# Mutating a nanobody against a SAM domain-containing protein from Prostigmata

Target sequence (possibly a single domain of the protein): MINREGSTASQSEKKGPKHVVNWNNGDVMKWLKRHCEEYYGLYGHLFLEHEITGRSLVRISEVTLRRMGITDPQHRDEICRIIFKLKLKSDIPELLDLEKKSEH

Starting nanobody, numbered sequentially like the target: QVQLQESGGGLVQAGGSLRLSCAASAANLRINSMGWYRQAPGKERAAAAAANSGGLTVAADSVKGRFTISRDNAKNTVYLQMNSLKPEDTAVYYCAADTGGDGRFEYWGQGTQVTVSS

Modelled complex:
Amino acid sequence: MINREGSTASQSEKKGPKHVVNWNNGDVMKWLKRHCEEYYGLYGHLFLEHEITGRSLVRISEVTLRRMGITDPQHRDEICRIIFKLKLKSDIPELLDLEKKSEH
Amino acid sequence: QVQLQESGGGLVQAGGSLRLSCAASAANLRINSMGWYRQAPGKERAAAAAANSGGLTVAADSVKGRFTISRDNAKNTVYLQMNSLKPEDTAVYYCAADTGGDGRFEYWGQGTQVTVSS
Repeated sequence: MINREGSTASQSEKKGPKHVVNWNNGDVMKWLKRHCEEYYGLYGHLFLEHEITGRSLVRISEVTLRRMGITDPQHRDEICRIIFKLKLKSDIPELLDLEKKSEH
Repeated sequence: QVQLQESGGGLVQAGGSLRLSCAASAANLRINSMGWYRQAPGKERAAAAAANSGGLTVAADSVKGRFTISRDNAKNTVYLQMNSLKPEDTAVYYCAADTGGDGRFEYWGQGTQVTVSS
């Protein structure tokens, strides 16, 4: 996959969020810190250690979180719900952007 | 390919209820997530509620407690029970499905109109 900052040399930065599937680990860590502050404090080191990217994040299941070392089942359920909501939001902005700019 | 058919929309008075259904015709495809999006006049399309195949459900804060999503995996059908309807719930409601598991909803229904009058 071509890095936005590197090989395309993109000169037009988008103001909206990029689709979650294109996030690197740094993007995941920033999102976790901004939107899940409690879980960033508790489990951020696990997301960093496992180098969770957006592609990994969208496929995370309760079993995955348990294997990573998150033992509280209520925390696993809530994290899964937060991730599911993130996926839904990311898809919609990308769709609207395509319809307005270059679908033709 | 996946085809989605919504039903159950219509006109209802504020405080009333409606139940939307969406059946997917996807004979050899497994559907990971199904959900309901809505687009009110003059607004962007937004997620209302969604369910994955493992029983996890989510709902937008604006409808939490009033809308309940449920899913029958054997029938590839998702339902949206809408209670305590308000005029601001007036929108076209779209069913959507994700087969790739990556949160990109690739398949969309044609939409069903829900109109809530005062």

The structures and binding effects described here, however plausible, are computed and have not been measured.

## Arginine 104 to leucine

The starting design is the current lead. In its CDR3 loop, Arg104 rests against the target's His19 and Val21. Changing arginine 104 to leucine is predicted to reduce affinity. The mutant has no reliable docked position, which suggests that a shorter, purely hydrophobic side chain cannot replace arginine here.

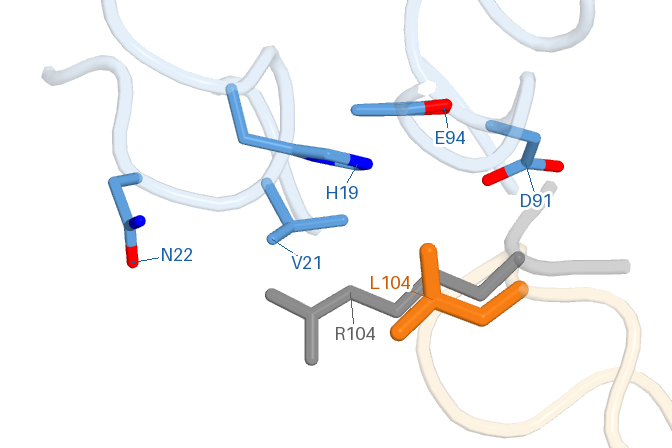
Arginine 104 to leucine, with the old side chain gray, the new one orange, and target residues including His19 and Val21 blue. Each close-up shows one of several predicted models, with close polar atoms joined by dashes; the description keeps to bonds found in a majority of the models.

## Serine 33 to glycine

Ser33, in the binder's CDR1, lies against the target's Phe84. Against the current lead, serine 33 to glycine likely loses on predicted binding. No dependable complex emerges. Removing the side chain may uncover part of the aromatic ring and loosen the loop.

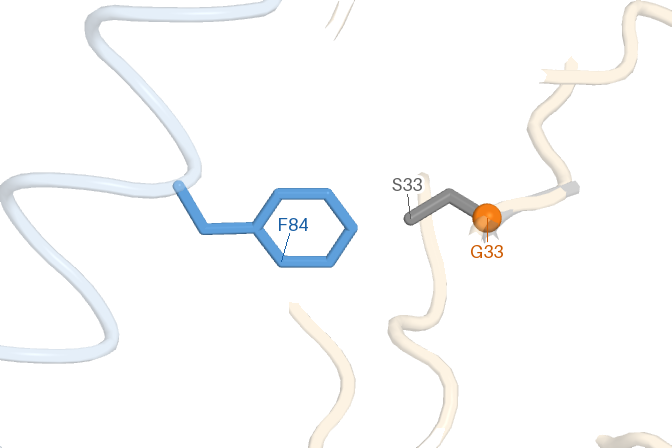
Serine 33 to glycine, overlaid on the earlier pose beside target Phe84.

## Valine 58 to proline

The binder's Val58, in CDR2, packs against Arg81, Phe84 and Lys85 on a target helix. According to the structural model, valine 58 to proline decreases binding, and the docking becomes uncertain. Proline restricts the backbone and lacks an amide hydrogen, so it may distort the segment that follows this helix.

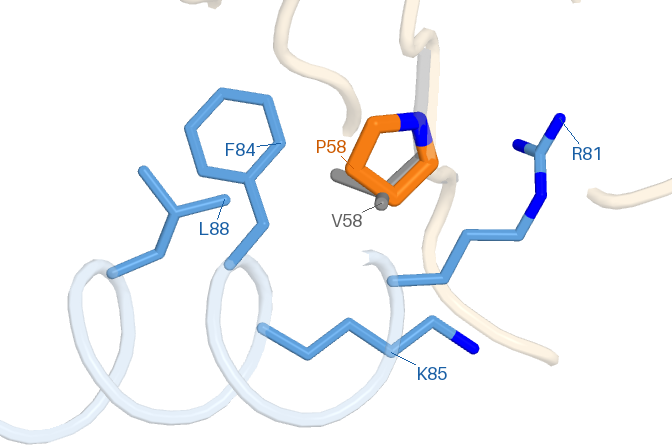
Valine 58 to proline, overlaid on the earlier pose near target Arg81, Phe84, Lys85 and Leu88.

## Glycine 103 to leucine

Gly103 of CDR3 only grazes the target's His19, Lys87 and Asp91. The glycine 103 to leucine mutant is expected to have lower affinity. It finds no settled placement, perhaps because the loop needs glycine's flexibility or has little room for a side chain.

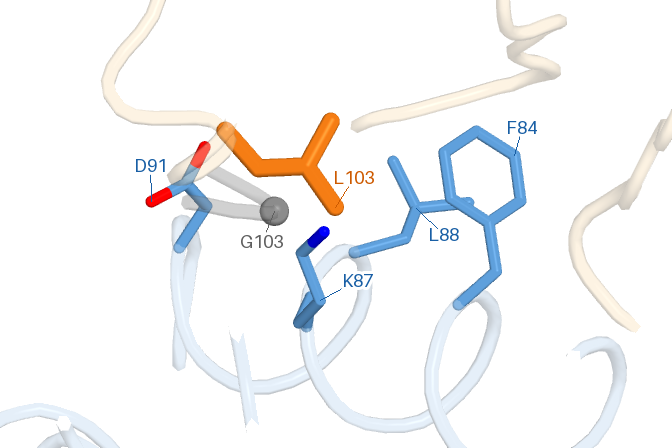
Glycine 103 to leucine, with target Phe84, Lys87, Leu88 and Asp91.

## Leucine 56 to proline and glycine 103 to methionine

Leu56 of CDR2 covers the target's Cys80, Arg81 and Phe84, while Gly103 makes only glancing contact. Leucine 56 to proline with glycine 103 to methionine is predicted to bind less well than the current lead. The complex is poorly defined. Either lost hydrophobic packing or a crowded CDR3 could be responsible.

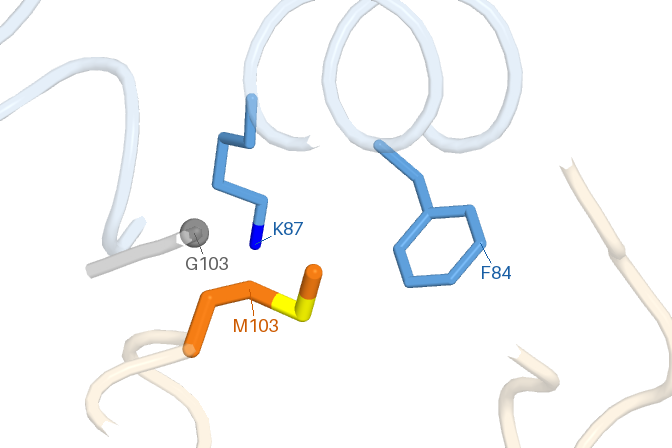
Glycine 103 to methionine, with target Phe84 and Lys87.

## Asparagine 52 to glycine and arginine 104 to phenylalanine

The binder's Asn52 touches target Phe84, and its Arg104 meets His19 and Val21. In the model, asparagine 52 to glycine with arginine 104 to phenylalanine weakens binding. No trustworthy pose remains. One mutation removes a neighbor of Phe84 and the other replaces a flexible cation with a rigid ring, but their effects cannot be separated.

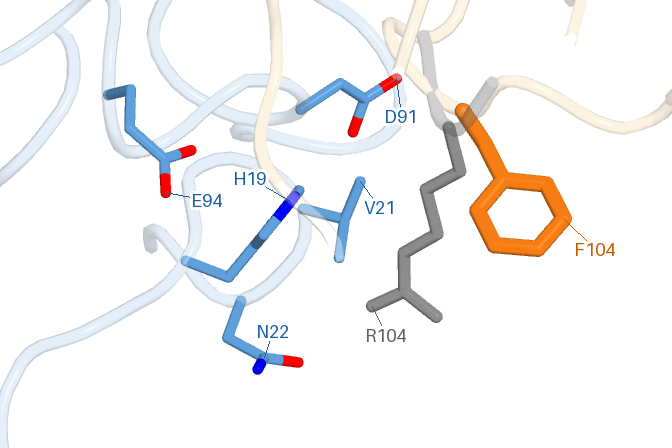
Arginine 104 to phenylalanine, with target residues including His19 and Val21.

## Arginine 104 to tyrosine

Tyrosine offers both a ring and a hydroxyl where the binder's Arg104 meets target His19 and Val21. Arginine 104 to tyrosine is predicted to be affinity-reducing, and the mutant's placement is unresolved. With the target's Asp91 and Glu94 nearby, the loss of positive charge may contribute.

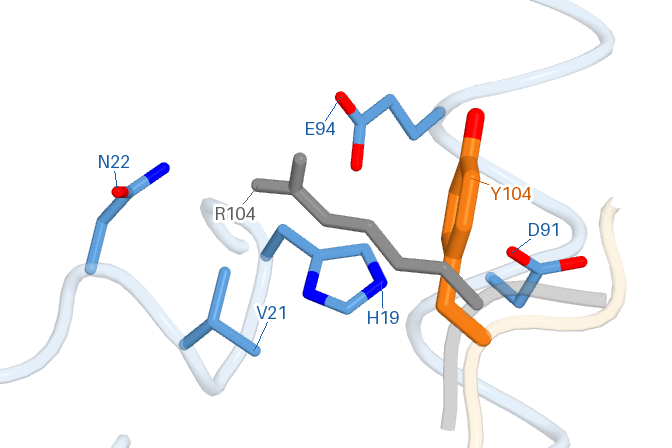
Arginine 104 to tyrosine, overlaid on the earlier pose near target His19, Val21, Asp91 and Glu94.

## Serine 33 to threonine

Serine 33 to threonine adds a methyl group to a binder residue that touches target Phe84. Against the current lead, it is expected to tie on binding. Thr33 keeps the contact, and elsewhere the binder's Lys64 no longer sits near the like-charged target Lys85. A small hydroxyl-bearing side chain seems sufficient, and the lead keeps serine.

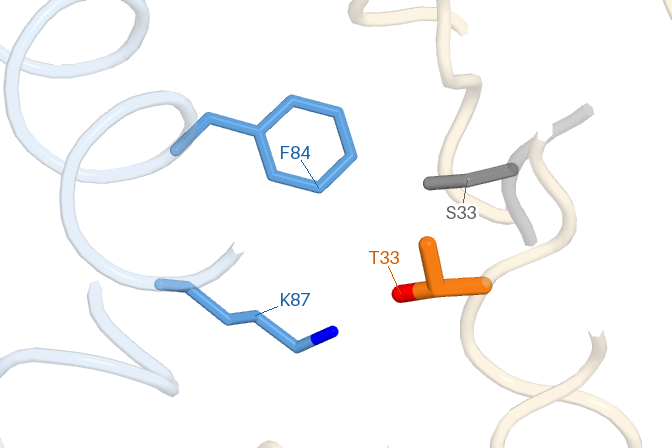
Serine 33 to threonine, with target Phe84 and Lys87.

## Arginine 104 to histidine and phenylalanine 105 to leucine

Next to Arg104 and its contacts with target His19 and Val21, the binder's Phe105 packs against Leu88 and Asp91, with a backbone hydrogen bond to the latter. The model indicates that arginine 104 to histidine with phenylalanine 105 to leucine decreases binding. The docking is unreliable, possibly because shrinking both residues leaves CDR3 with too little grip.

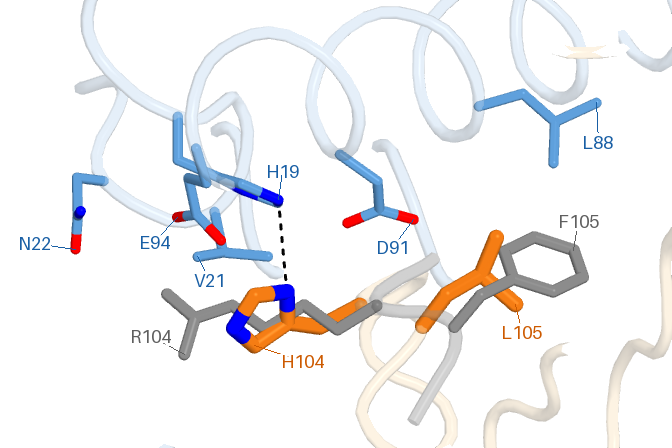
Arginine 104 to histidine and phenylalanine 105 to leucine, with target residues including His19, Val21, Leu88 and Asp91.

## Arginine 104 to glutamate

Arginine 104 to glutamate reverses the binder's charge beside target His19 and Val21. The computed effect is a loss of affinity, with no clear binding arrangement. Repulsion from the target's Asp91 and Glu94 is plausible, although neutral replacements also fare worse than arginine.

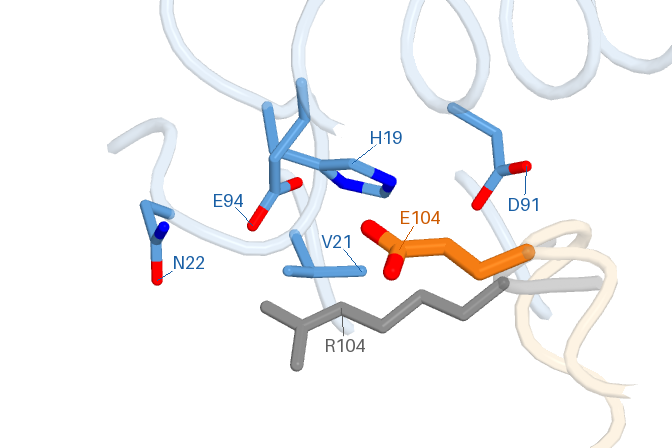
Arginine 104 to glutamate, overlaid on the earlier pose near target His19, Val21, Asp91 and Glu94.

## Serine 33 to tryptophan and phenylalanine 105 to arginine

The binder's Ser33 contacts target Phe84, and its Phe105 contacts Leu88 and Asp91. Serine 33 to tryptophan with phenylalanine 105 to arginine likely loses to the current lead on computed binding. The model cannot place this mutant with confidence. Tryptophan may be too bulky, and arginine may be a poor partner for the hydrophobic Leu88.

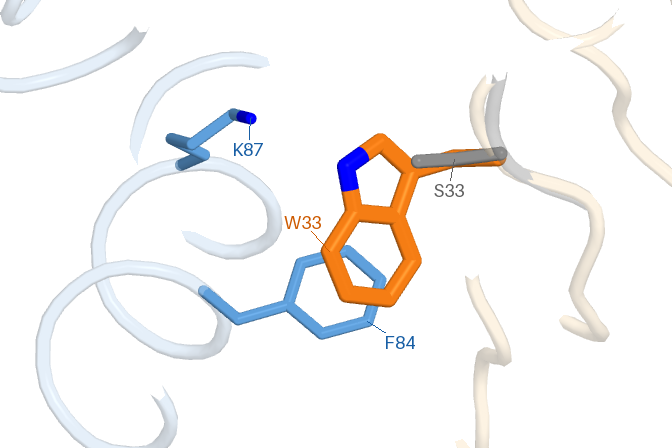
Serine 33 to tryptophan, overlaid on the earlier pose near target Phe84 and Lys87.

## Leucine 56 to tyrosine and glycine 103 to aspartate

The binder's Leu56 sits on target Cys80, Arg81 and Phe84, and its Gly103 skims His19, Lys87 and Asp91. As modelled, leucine 56 to tyrosine with glycine 103 to aspartate lowers binding. The pose is in doubt. The ring may not fit leucine's site, or aspartate may strain the loop and repel Asp91.

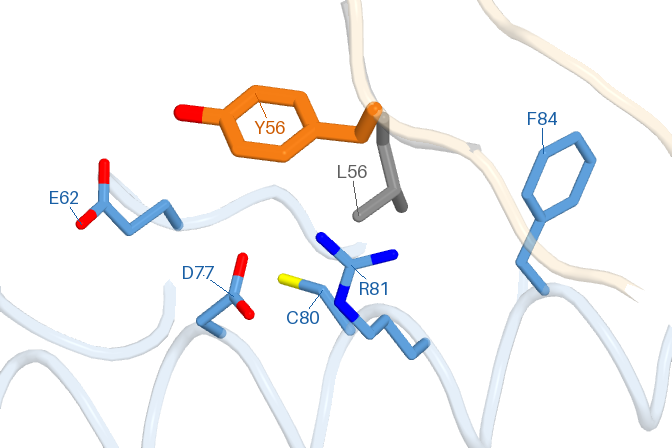
Leucine 56 to tyrosine, overlaid on the earlier pose near target residues including Cys80, Arg81 and Phe84.

## Leucine 56 to serine and threonine 57 to isoleucine

Beside Leu56, the binder's Thr57 makes a backbone hydrogen bond with target Arg81. Leucine 56 to serine with threonine 57 to isoleucine is predicted to reduce affinity, and yields no convincing complex. Serine would cover less of target Cys80 and Phe84, though the isoleucine may also disturb CDR2.

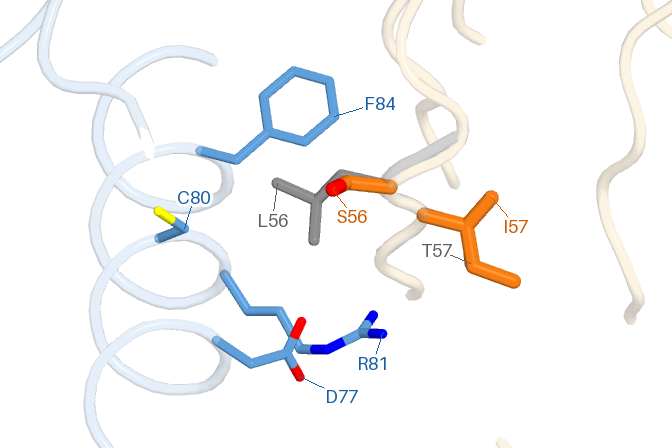
Leucine 56 to serine and threonine 57 to isoleucine, overlaid on the earlier pose near target Asp77, Cys80, Arg81 and Phe84.

## Serine 33 to glycine and glycine 100 to alanine

The binder's Ser33 leans on target Phe84, while Gly100 of CDR3 brushes the target's Arg59. Serine 33 to glycine with glycine 100 to alanine is expected to fall behind the current lead. The docking is again indefinite. Gly33 is unfavorable by itself, and the alanine evidently does not compensate.

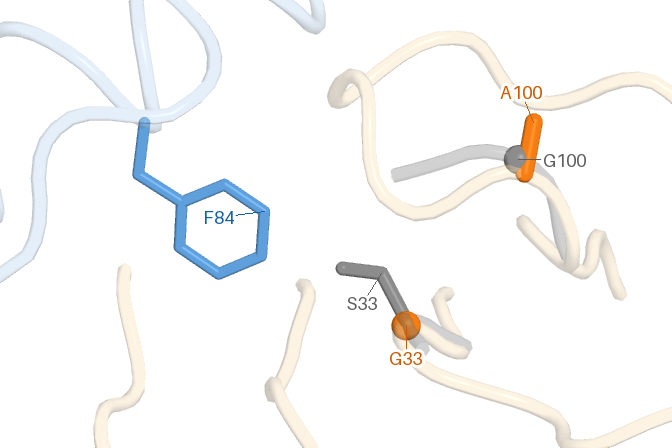
Serine 33 to glycine and glycine 100 to alanine, overlaid on the earlier pose near target Phe84.

## Leucine 29 to phenylalanine and aspartate 102 to isoleucine

Leu29 of CDR1 has no consistent target contact, and Asp102 of CDR3 lightly touches the target's His19, Val21, Val58 and Arg59. According to the structural model, leucine 29 to phenylalanine with aspartate 102 to isoleucine greatly increases binding. This mutant becomes the current lead.

Phe29 also lacks a steady contact, and Ile102 only grazes target Val21 and Arg55. Elsewhere, the binder's Tyr37 now packs against target Asp91, and its Arg104 forms a salt bridge with Glu99. Removing a charge beside the target's valines may help, and Phe29 may support CDR1 from within, but neither mutation can be credited alone.

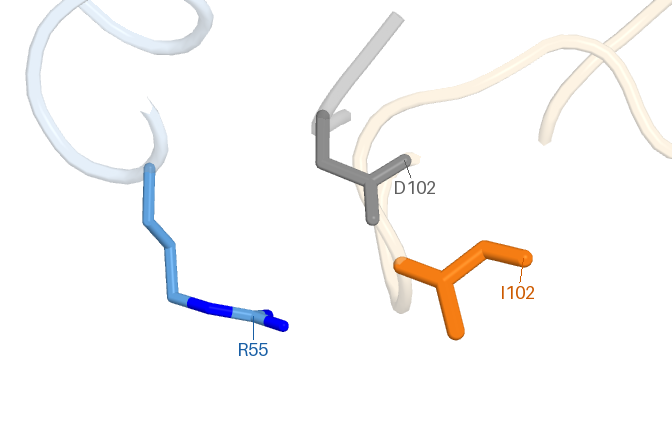
Aspartate 102 to isoleucine near target Arg55, with the old binder overlaid on the new pose.

## Glycine 100 to leucine and arginine 104 to lysine

In the current lead, Gly100 makes no lasting target contact, while Arg104 packs against the target's His19 and Leu96 and pairs with Glu99. Glycine 100 to leucine with arginine 104 to lysine is predicted to reduce affinity sharply. No credible pose is found. Lysine preserves the charge, so arginine's shape may matter too, or leucine may disrupt the loop.

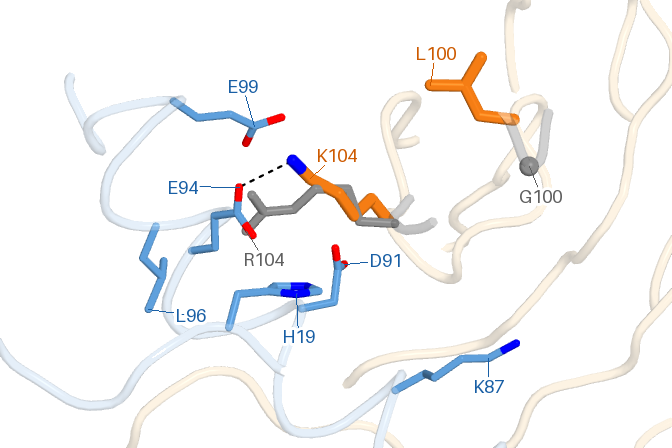
Glycine 100 to leucine and arginine 104 to lysine, with target residues including His19, Leu96 and Glu99.

## Asparagine 32 to aspartate

Asn32 of CDR1 has no regular partner on the target. Against the current lead, asparagine 32 to aspartate likely wins on predicted binding, and it is carried forward.

Asp32 has no regular partner either, but the pose shifts. The binder's Gly101 gains a backbone hydrogen bond with target Lys87, and Ile102 settles onto target Val21 and Val58. The binder gives up packing by Tyr37 on target Asp91 and by Arg45 on Pro93, as well as the salt bridge from its Asp98 to Lys87. The effect appears indirect, and the contacts do not reveal how aspartate causes it.

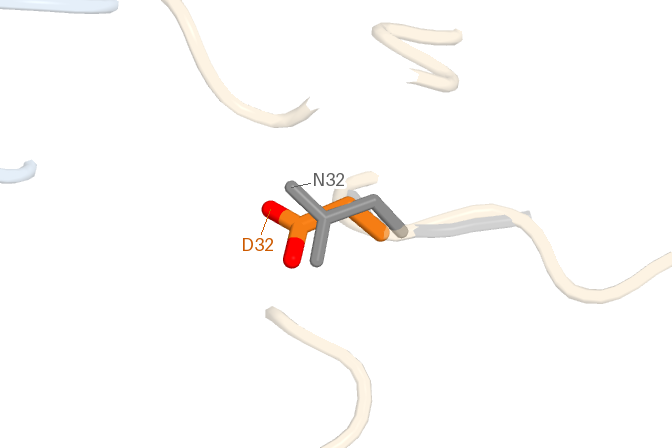
Asparagine 32 to aspartate, with the old binder overlaid on the new pose and no target residue close enough to draw.

## Isoleucine 102 to asparagine

The binder's Ile102 now lies across the target's Val21 and Val58. The model predicts that isoleucine 102 to asparagine decreases binding, so the lead keeps isoleucine. Asn102 still reaches Val21 but loses the target's Val58. A polar amide is probably a poorer match for this hydrophobic patch.

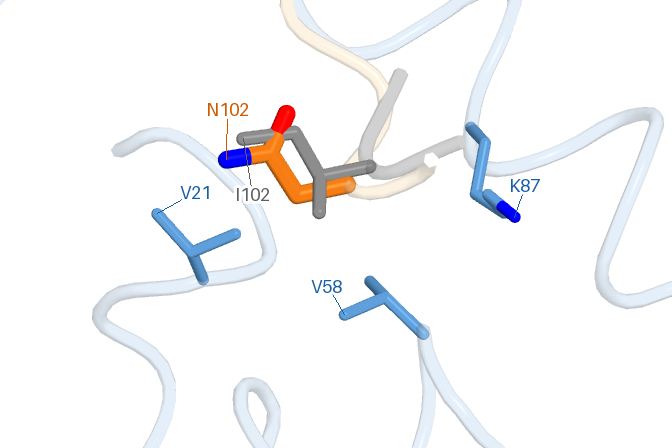
Isoleucine 102 to asparagine, with target Val21, Val58 and Lys87.

## Glycine 103 to serine and arginine 104 to tyrosine

The binder's Gly103 now makes a backbone hydrogen bond with target His19, against which Arg104 also packs. Glycine 103 to serine with arginine 104 to tyrosine is expected to cause a large loss of affinity. The mutant has no well-defined pose and is not kept. Tyrosine is already unfavorable in the starting design, so serine's share is unknown.

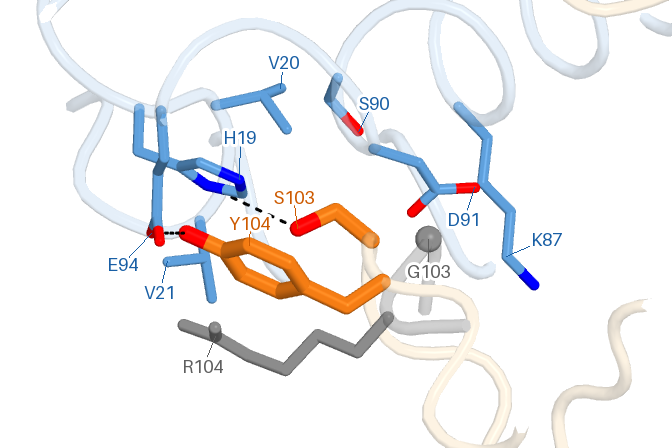
Glycine 103 to serine and arginine 104 to tyrosine, with target residues including His19, Val21 and Asp91.

## The resulting design

The best design carries leucine 29 to phenylalanine, asparagine 32 to aspartate and aspartate 102 to isoleucine. It is predicted to bind far better than the start, although confidence in its modelled interface is only moderate.

Its sequence: QVQLQESGGGLVQAGGSLRLSCAASAANFRIDSMGWYRQAPGKERAAAAAANSGGLTVAADSVKGRFTISRDNAKNTVYLQMNSLKPEDTAVYYCAADTGGIGRFEYWGQGTQVTVSS

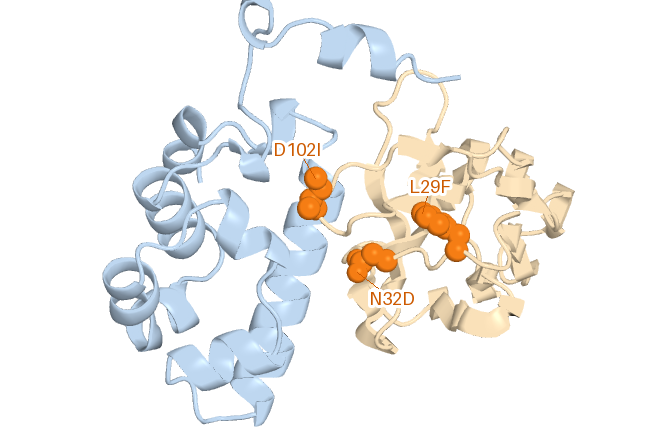
The final complex, with the target pale blue, the binder pale orange and the mutated side chains as orange spheres.

## What the target wants from a binder

The predictions favor close cover of the target helix bearing Phe84 and Leu88. The binder's Ser33, Ala50, Asn52, Leu56 and Val58 surround Phe84, while Ala47, Ala50 and Phe105 meet Leu88. Position 33 suits serine or threonine, and 56 and 58 appear to suit aliphatic side chains. Polar contacts flank this core: the binder's Asp61 forms a salt bridge with target Lys85, Ala59 makes a backbone hydrogen bond with that lysine, and Tyr37 bonds to the backbone of Leu88.

In CDR3, the predictions favor hydrophobic isoleucine at 102 against the target's Val21 and Val58, glycine at 103, arginine at 104 against His19, and phenylalanine at 105. Backbone hydrogen bonds from the binder's Gly101, Gly103 and Phe105 to target Lys87, His19 and Asp91, respectively, help hold the loop. Asp32 is favored without any steady target contact, and Phe29 is supported only in combination with Ile102.

The predictions argue against glycine at binder position 33, proline at 58, asparagine at 102, leucine at 103, and leucine, tyrosine or glutamate at 104. Replacing Asn52, Leu56, Thr57, Gly100 or Phe105 also looks risky, though that evidence comes only from combined mutations.